Changing a nanobody's interface with bacterial acylphosphatase

The target is a bacterial acylphosphatase, a small enzyme that hydrolyses acyl phosphates. The site is an exposed beta strand and the helix beside it.

Target sequence: MKKELSAIVSGRVQGVGFRYFICRKARTLNVFGWVKNRPDGKVEALIAGEEVDLERMSFELRQGPSGSRVDECELVWKPYTQSFTSFKVMH

Starting nanobody: QVQLQESGGGLEQPGGSLRLSCATSGVLSSFNYIGWYRQAPGKQRELVATFILQPGRLYADFVEGRFTISRDNAKNTVYLQMNGLRPEDTAVYYCHAIKKHPGTSGSDEYWGQGTQVTVSS

Co-folded model of the target and the binder:
Amino acid sequence: MKKELSAIVSGRVQGVGFRYFICRKARTLNVFGWVKNRPDGKVEALIAGEEVDLERMSFELRQGPSGSRVDECELVWKPYTQSFTSFKVMH
Amino acid sequence: QVQLQESGGGLEQPGGSLRLSCATSGVLSSFNYIGWYRQAPGKQRELVATFILQPGRLYADFVEGRFTISRDNAKNTVYLQMNGLRPEDTAVYYCHAIKKHPGTSGSDEYWGQGTQVTVSS
């Protein structure tokens, strides 16, 4: 069943390749949406796809890349309401 | 055997607030999942919010930012702060936990007895 997963990630998560790490994982899992840095130092993502693949994305979001530290990862299930055609790193 | 004990349910008006507590006999960090489910009459039991091992918190879409899950590791207690209560939040709220066993495919699942939340219309 297709869903959306909203994520806000806190910790040492900007300037450590976090957005590109997530983008690579999203493309491997064929899920779509975006990831961006927030002005408050957090990383935000909205990811759309099959629930099982979004659960795998949630694991990746909680881990982060080598050199990061994830202190909190807030996740919210959302209904599938948007058709994304790519996964974008937003600036 | 892990035991889960809920408290803090009751009767509230729409827009009101309640704070649920779940005291555990186990160490909070040992659970892969620990959090809250609810069940309204005639409906299936559904996720409200849960902690996930590896610093995750997960909320259901109907929460809409109104509820916050939190924990006190020293007291082995998980909380659900419920604000902006609506009549459709009326349900029995259950504390729920899963502990997976490393090196096996098995897991243990625990449920509390539940606490009733009623929001009048």

Numbering runs sequentially along each chain and follows no antibody scheme. All structures and shifts in binding are computed, and none is confirmed by measurement.

Initially, the binder's P55, R57 and Y59 in CDR2, with framework D61, form backbone hydrogen bonds to target strand residues C73, L75 and W77. Binder I52 and L53 meet the target helix at R62. Each variant is made from the template, meaning the best design so far.

How does G56→Y alter the interaction? It is predicted to be greatly diminished. The glycine grazes target R62 and C73, whereas the tyrosine variant cannot be placed reliably. Perhaps the ring is too large for this space.

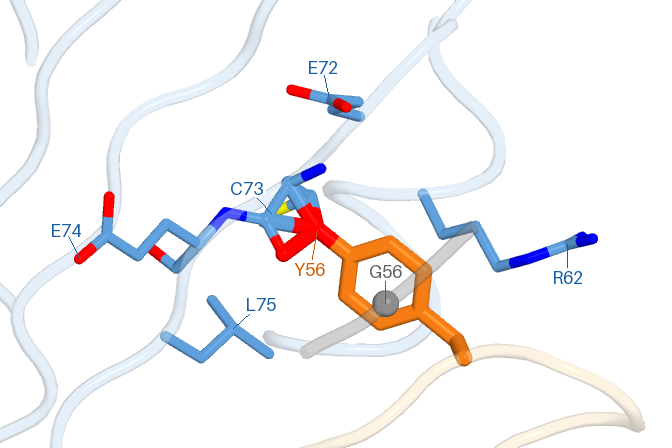
G56→Y near target R62 and C73, with the old side chain gray, the new orange and target residues blue. Throughout, dashed lines are the polar contacts of just the one model drawn; the discussion ignores those that don't recur across predictions.

Would we expect L58→Q to bind less well than the template? Yes, far weaker binding is anticipated. Leucine rests against target L75 and W77, and with glutamine no dependable pose emerges. A polar amide probably suits this greasy patch poorly.

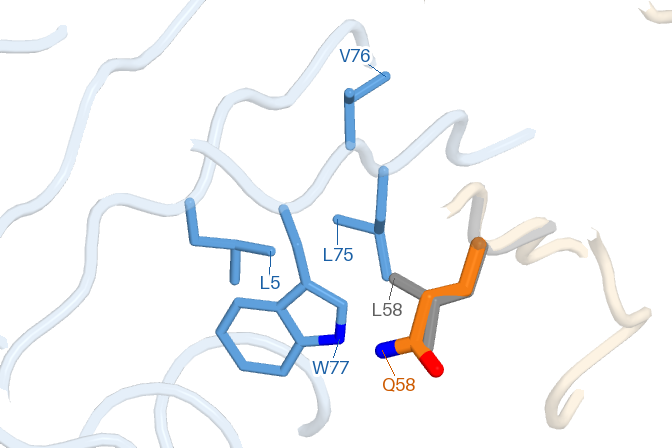
L58→Q laid onto the template's pose, near target L75 and W77.

What is the consequence of P55→V/R57→K? Predicted binding is much reduced, and the pose becomes uncertain. Proline lies against target V70 and D71, while arginine forms salt bridges with target E72 and E74. Lysine keeps the charge but may span the pair less well, although either change could be responsible.

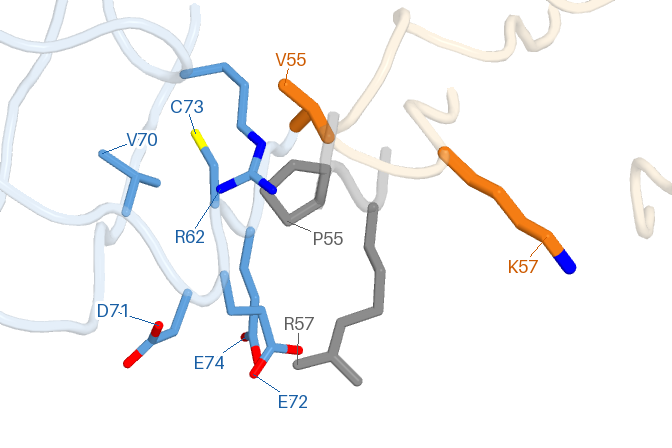
P55→V/R57→K beside target V70, D71, E72 and E74.

How does I52→D/Y59→R alter recognition? Modelled recognition worsens sharply, with no convincing arrangement. Charges replace both the isoleucine against target R62 and the ring against target E74 and V76. They look complementary to the target's charges, but may not repay the lost packing.

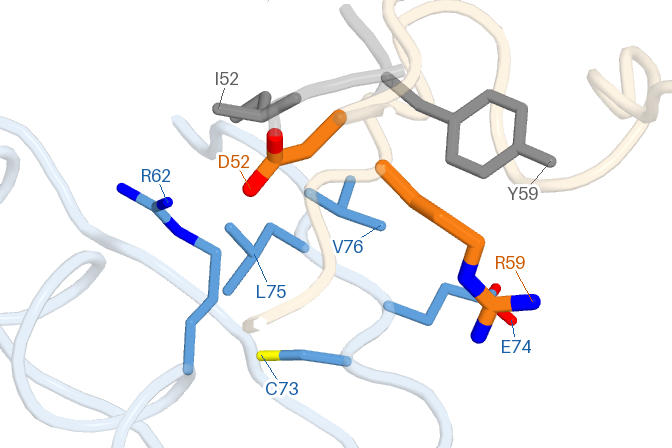
I52→D/Y59→R laid onto the template's pose, near target R62, E74 and V76.

Which binds more strongly, I52→V/L58→I or the template? The template is predicted to, by far, and the variant's placement is unresolved. Valine shortens the side chain meeting target R62, and isoleucine moves the branch beside target L75 and W77. Both remain hydrophobic, suggesting that shape matters too.

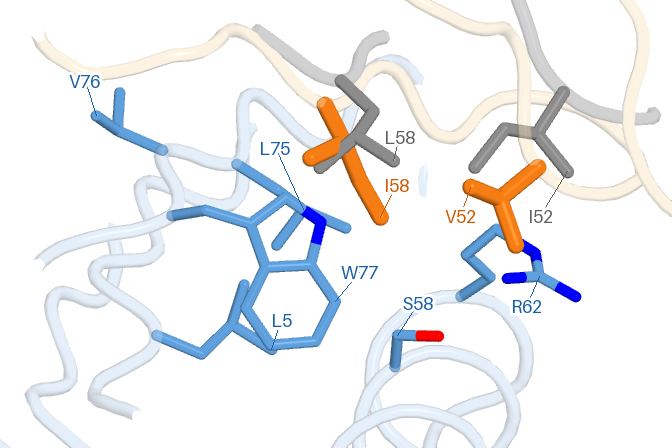
I52→V/L58→I beside target R62, L75 and W77.

What does L58→N/Y59→V do to the interaction? The computed interaction is severely diminished, leaving no trustworthy pose. Asparagine brings polarity where leucine meets target L75 and W77, and valine offers less surface than tyrosine to target E74 and V76. Either could be costly.

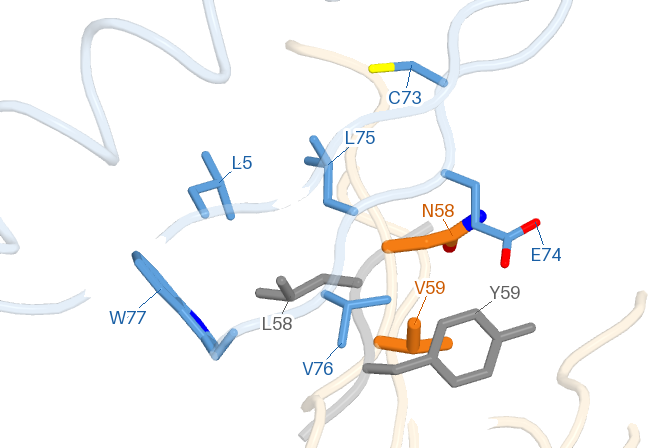
L58→N/Y59→V laid onto the template's pose, along target E74 to W77.

Should we anticipate weaker binding from Q54→W/Y59→I? Yes, much weaker binding is expected. Glutamine only brushes target F59, R62 and Q63, while tyrosine lies along the target strand. Losing that ring is a plausible cause, but the variant has no settled pose and tryptophan's share is unknown.

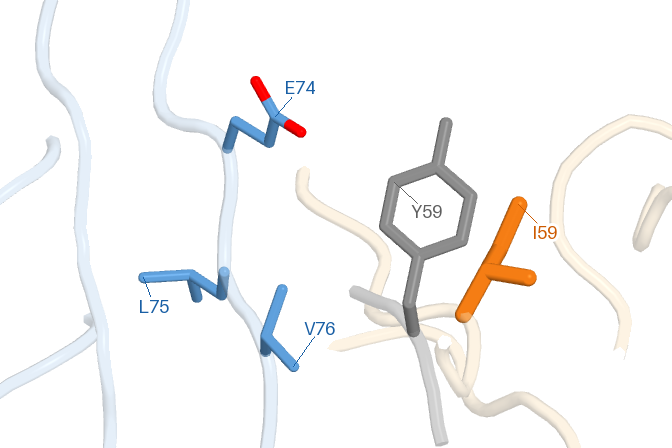
Y59→I beside target E74, L75 and V76.

What follows from Y59→R alone? Predicted binding falls steeply, and the docking is unclear. This change therefore needs no partner to do harm. Arginine apparently cannot replace the aromatic packing against target E74 and V76.

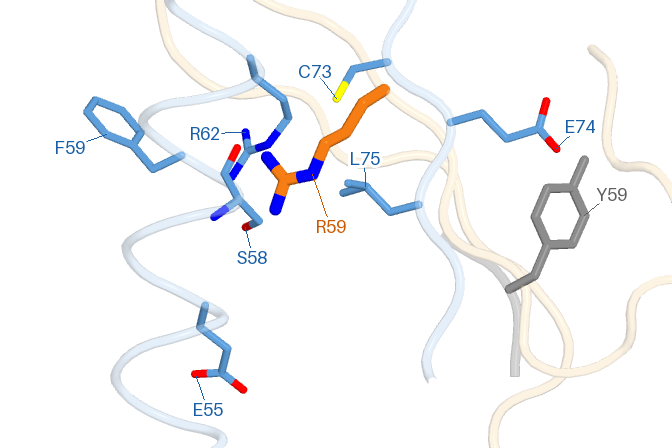
Y59→R laid onto the template's pose, with target R62, E74 and L75.

How does F31→L/K99→L affect recognition? It is predicted to worsen greatly, with no reliable placement. Neither the binder's F31 in CDR1 nor its K99 in CDR3 touches the target consistently, so contacts do not explain this.

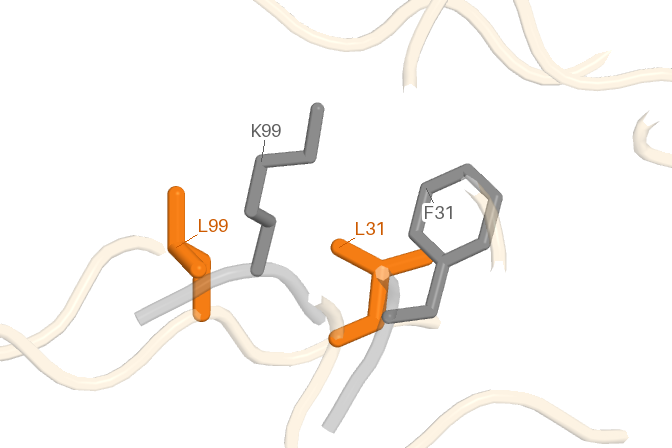
F31→L/K99→L, with no target residue close enough to draw.

Which ranks higher, L53→W/G56→A or the template, still the starting design? The variant is predicted to bind more strongly and becomes the template. Position 53 keeps its backbone hydrogen bond to target R62, and alanine nestles against target R62 and C73, which glycine only skims. Its methyl may fill a small gap, though neither change is tested alone.

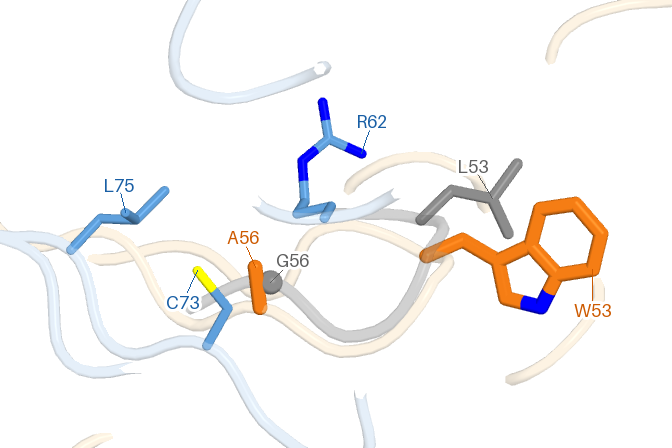
L53→W/G56→A beside target R62, C73 and L75.

How does Y59→F alter the interaction? The modelled interaction is diminished. Phenylalanine keeps the backbone bonds to target L75 and W77 and the contact with E74, but loses packing against V76. Tyrosine's hydroxyl may help position the ring.

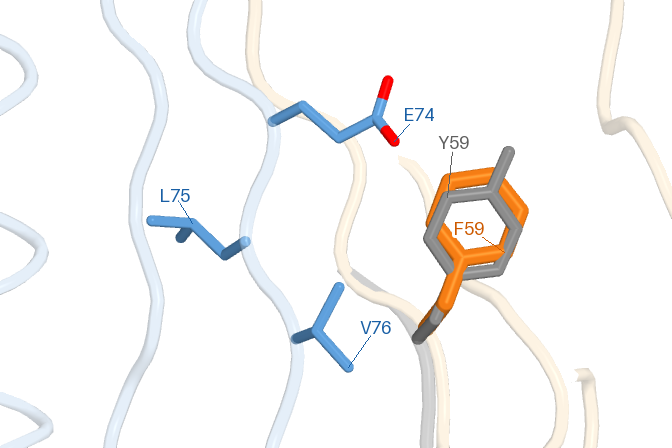
Y59→F beside target E74, L75 and V76.

Would we expect Y33→R to bind less well? No, better binding is anticipated, and the change is carried forward. Tyrosine at this CDR1 position makes no lasting contact, while arginine just reaches target E55. Charge attraction is a reasonable inference, although no salt bridge appears.

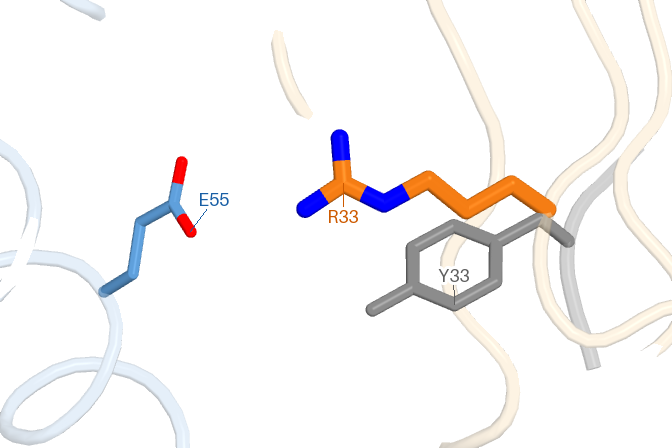
Y33→R near target E55.

What is the consequence of W53→V? Predicted binding is reduced. In the current template, tryptophan leans on target F59, whereas valine merely brushes target R62. It seems too short to cover the helix.

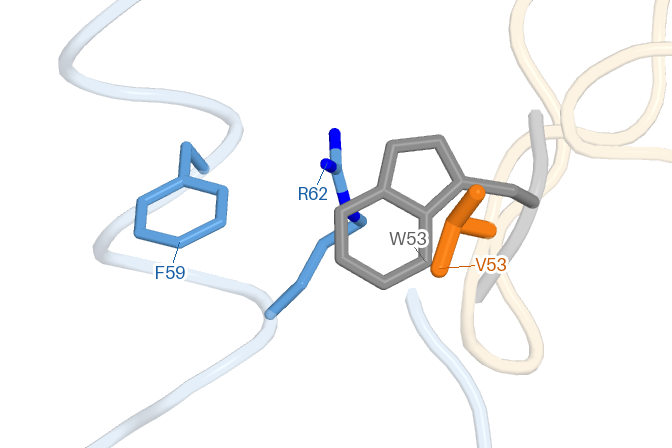
W53→V beside target F59 and R62.

How does P55→G/A56→S alter recognition? Computed recognition improves greatly, and both changes enter the template. Position 55 trades packing against target D71 for a light touch on R62, and position 56 shifts its packing from target R62 to C73. Binder W53 gains packing and a hydrogen bond with target S58, and binder Q54 gains a backbone hydrogen bond to target R62. Together, flexible glycine and small serine may let the loop settle against the helix.

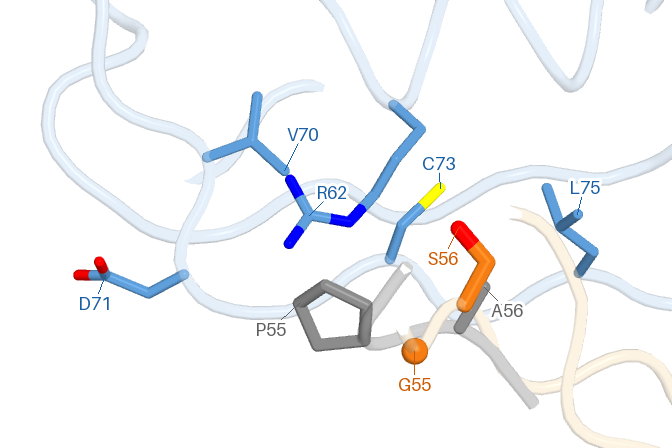
P55→G/A56→S beside target R62, D71 and C73.

Which binds more strongly, W53→F or the template? The prediction favors the template. Phenylalanine still lies against target S58 and F59, but loses the hydrogen bond to S58 and both packing and the backbone bond with R62. Its smaller ring, lacking the indole NH, plausibly explains this.

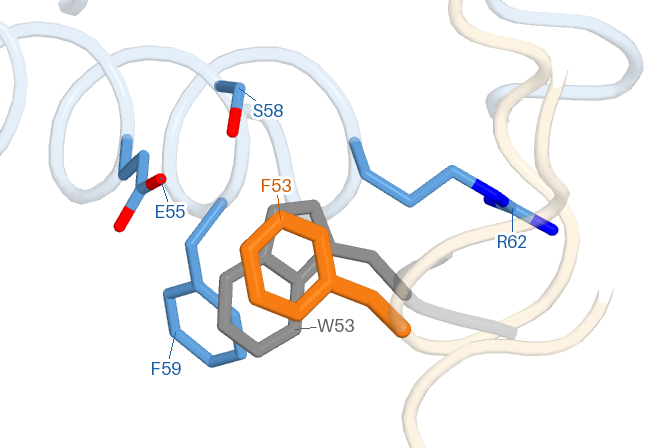
W53→F beside target S58, F59 and R62.

What does R33→Y/Y59→E do to the interaction? It is predicted to be heavily diminished, and no clear pose remains. The reversion removes the helpful arginine near target E55, while glutamate replaces the ring beside target E74 with a like charge. Both probably contribute.

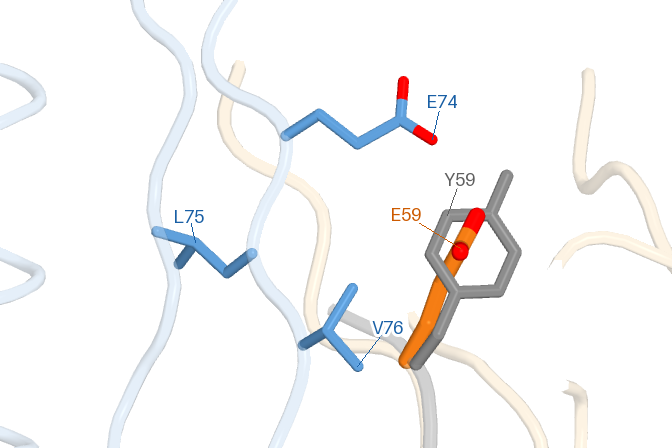
Y59→E laid onto the template's pose, near target E74, L75 and V76.

Should we anticipate weaker binding from I52→L/L58→I? Yes, far weaker binding is expected. Position 58 still meets target L75 and W77, and position 52 now grazes target S58 as well as L75. Binder Q54 gains packing against target F59, but binder W53 loses its packing and hydrogen bond with target S58 and its backbone bond to R62. Altered branching may displace the loop.

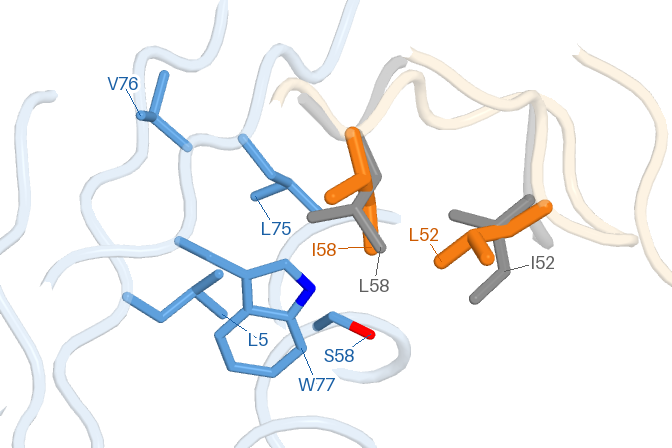
I52→L/L58→I beside target S58, L75 and W77.

What follows from W53→D/G106→D? Modelled binding is reduced. Aspartate only skims target R62, giving up tryptophan's contacts with target S58, F59 and R62, although binder Q54 gains a hydrogen bond to target Q63. Position 106 in CDR3 makes no persistent contact either way, so losing tryptophan is the likelier, though unproven, cause.

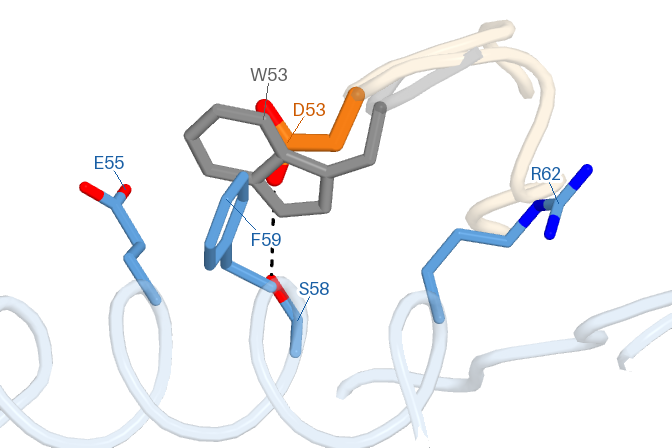
W53→D beside target S58, F59 and R62.

The best design overall carries Y33→R/L53→W/P55→G/G56→S and is predicted to bind far better than the start, with a confidently modelled interface.

Final sequence: QVQLQESGGGLEQPGGSLRLSCATSGVLSSFNRIGWYRQAPGKQRELVATFIWQGSRLYADFVEGRFTISRDNAKNTVYLQMNGLRPEDTAVYYCHAIKKHPGTSGSDEYWGQGTQVTVSS

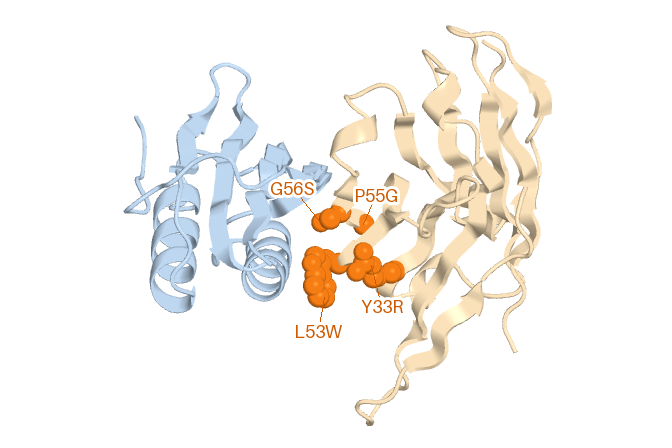
The final complex, with the target pale blue, the binder pale orange and side chains that differ from the start as orange spheres.

What, then, does this target want? The predictions favor a binder that pairs its backbone with the exposed strand through R57, Y59 and D61. They favor arginine at 57 bridging target E72 and E74, leucine at 58 against target L75 and W77, and tyrosine at 59 over target E74. Binder D61, never varied, adds a salt bridge to target K78.

Toward the helix, they favor tryptophan at 53, which covers target S58, F59 and R62 while also hydrogen bonding. They also favor the small pair G55 and S56 in the binder's loop, and arginine at 33 near target E55. They disfavor a bulky ring at 56, polar amides at 58, smaller replacements for tryptophan at 53, and every tested replacement at 59. Even conservative hydrophobic swaps at 52 and 58, made together, carry a large predicted cost.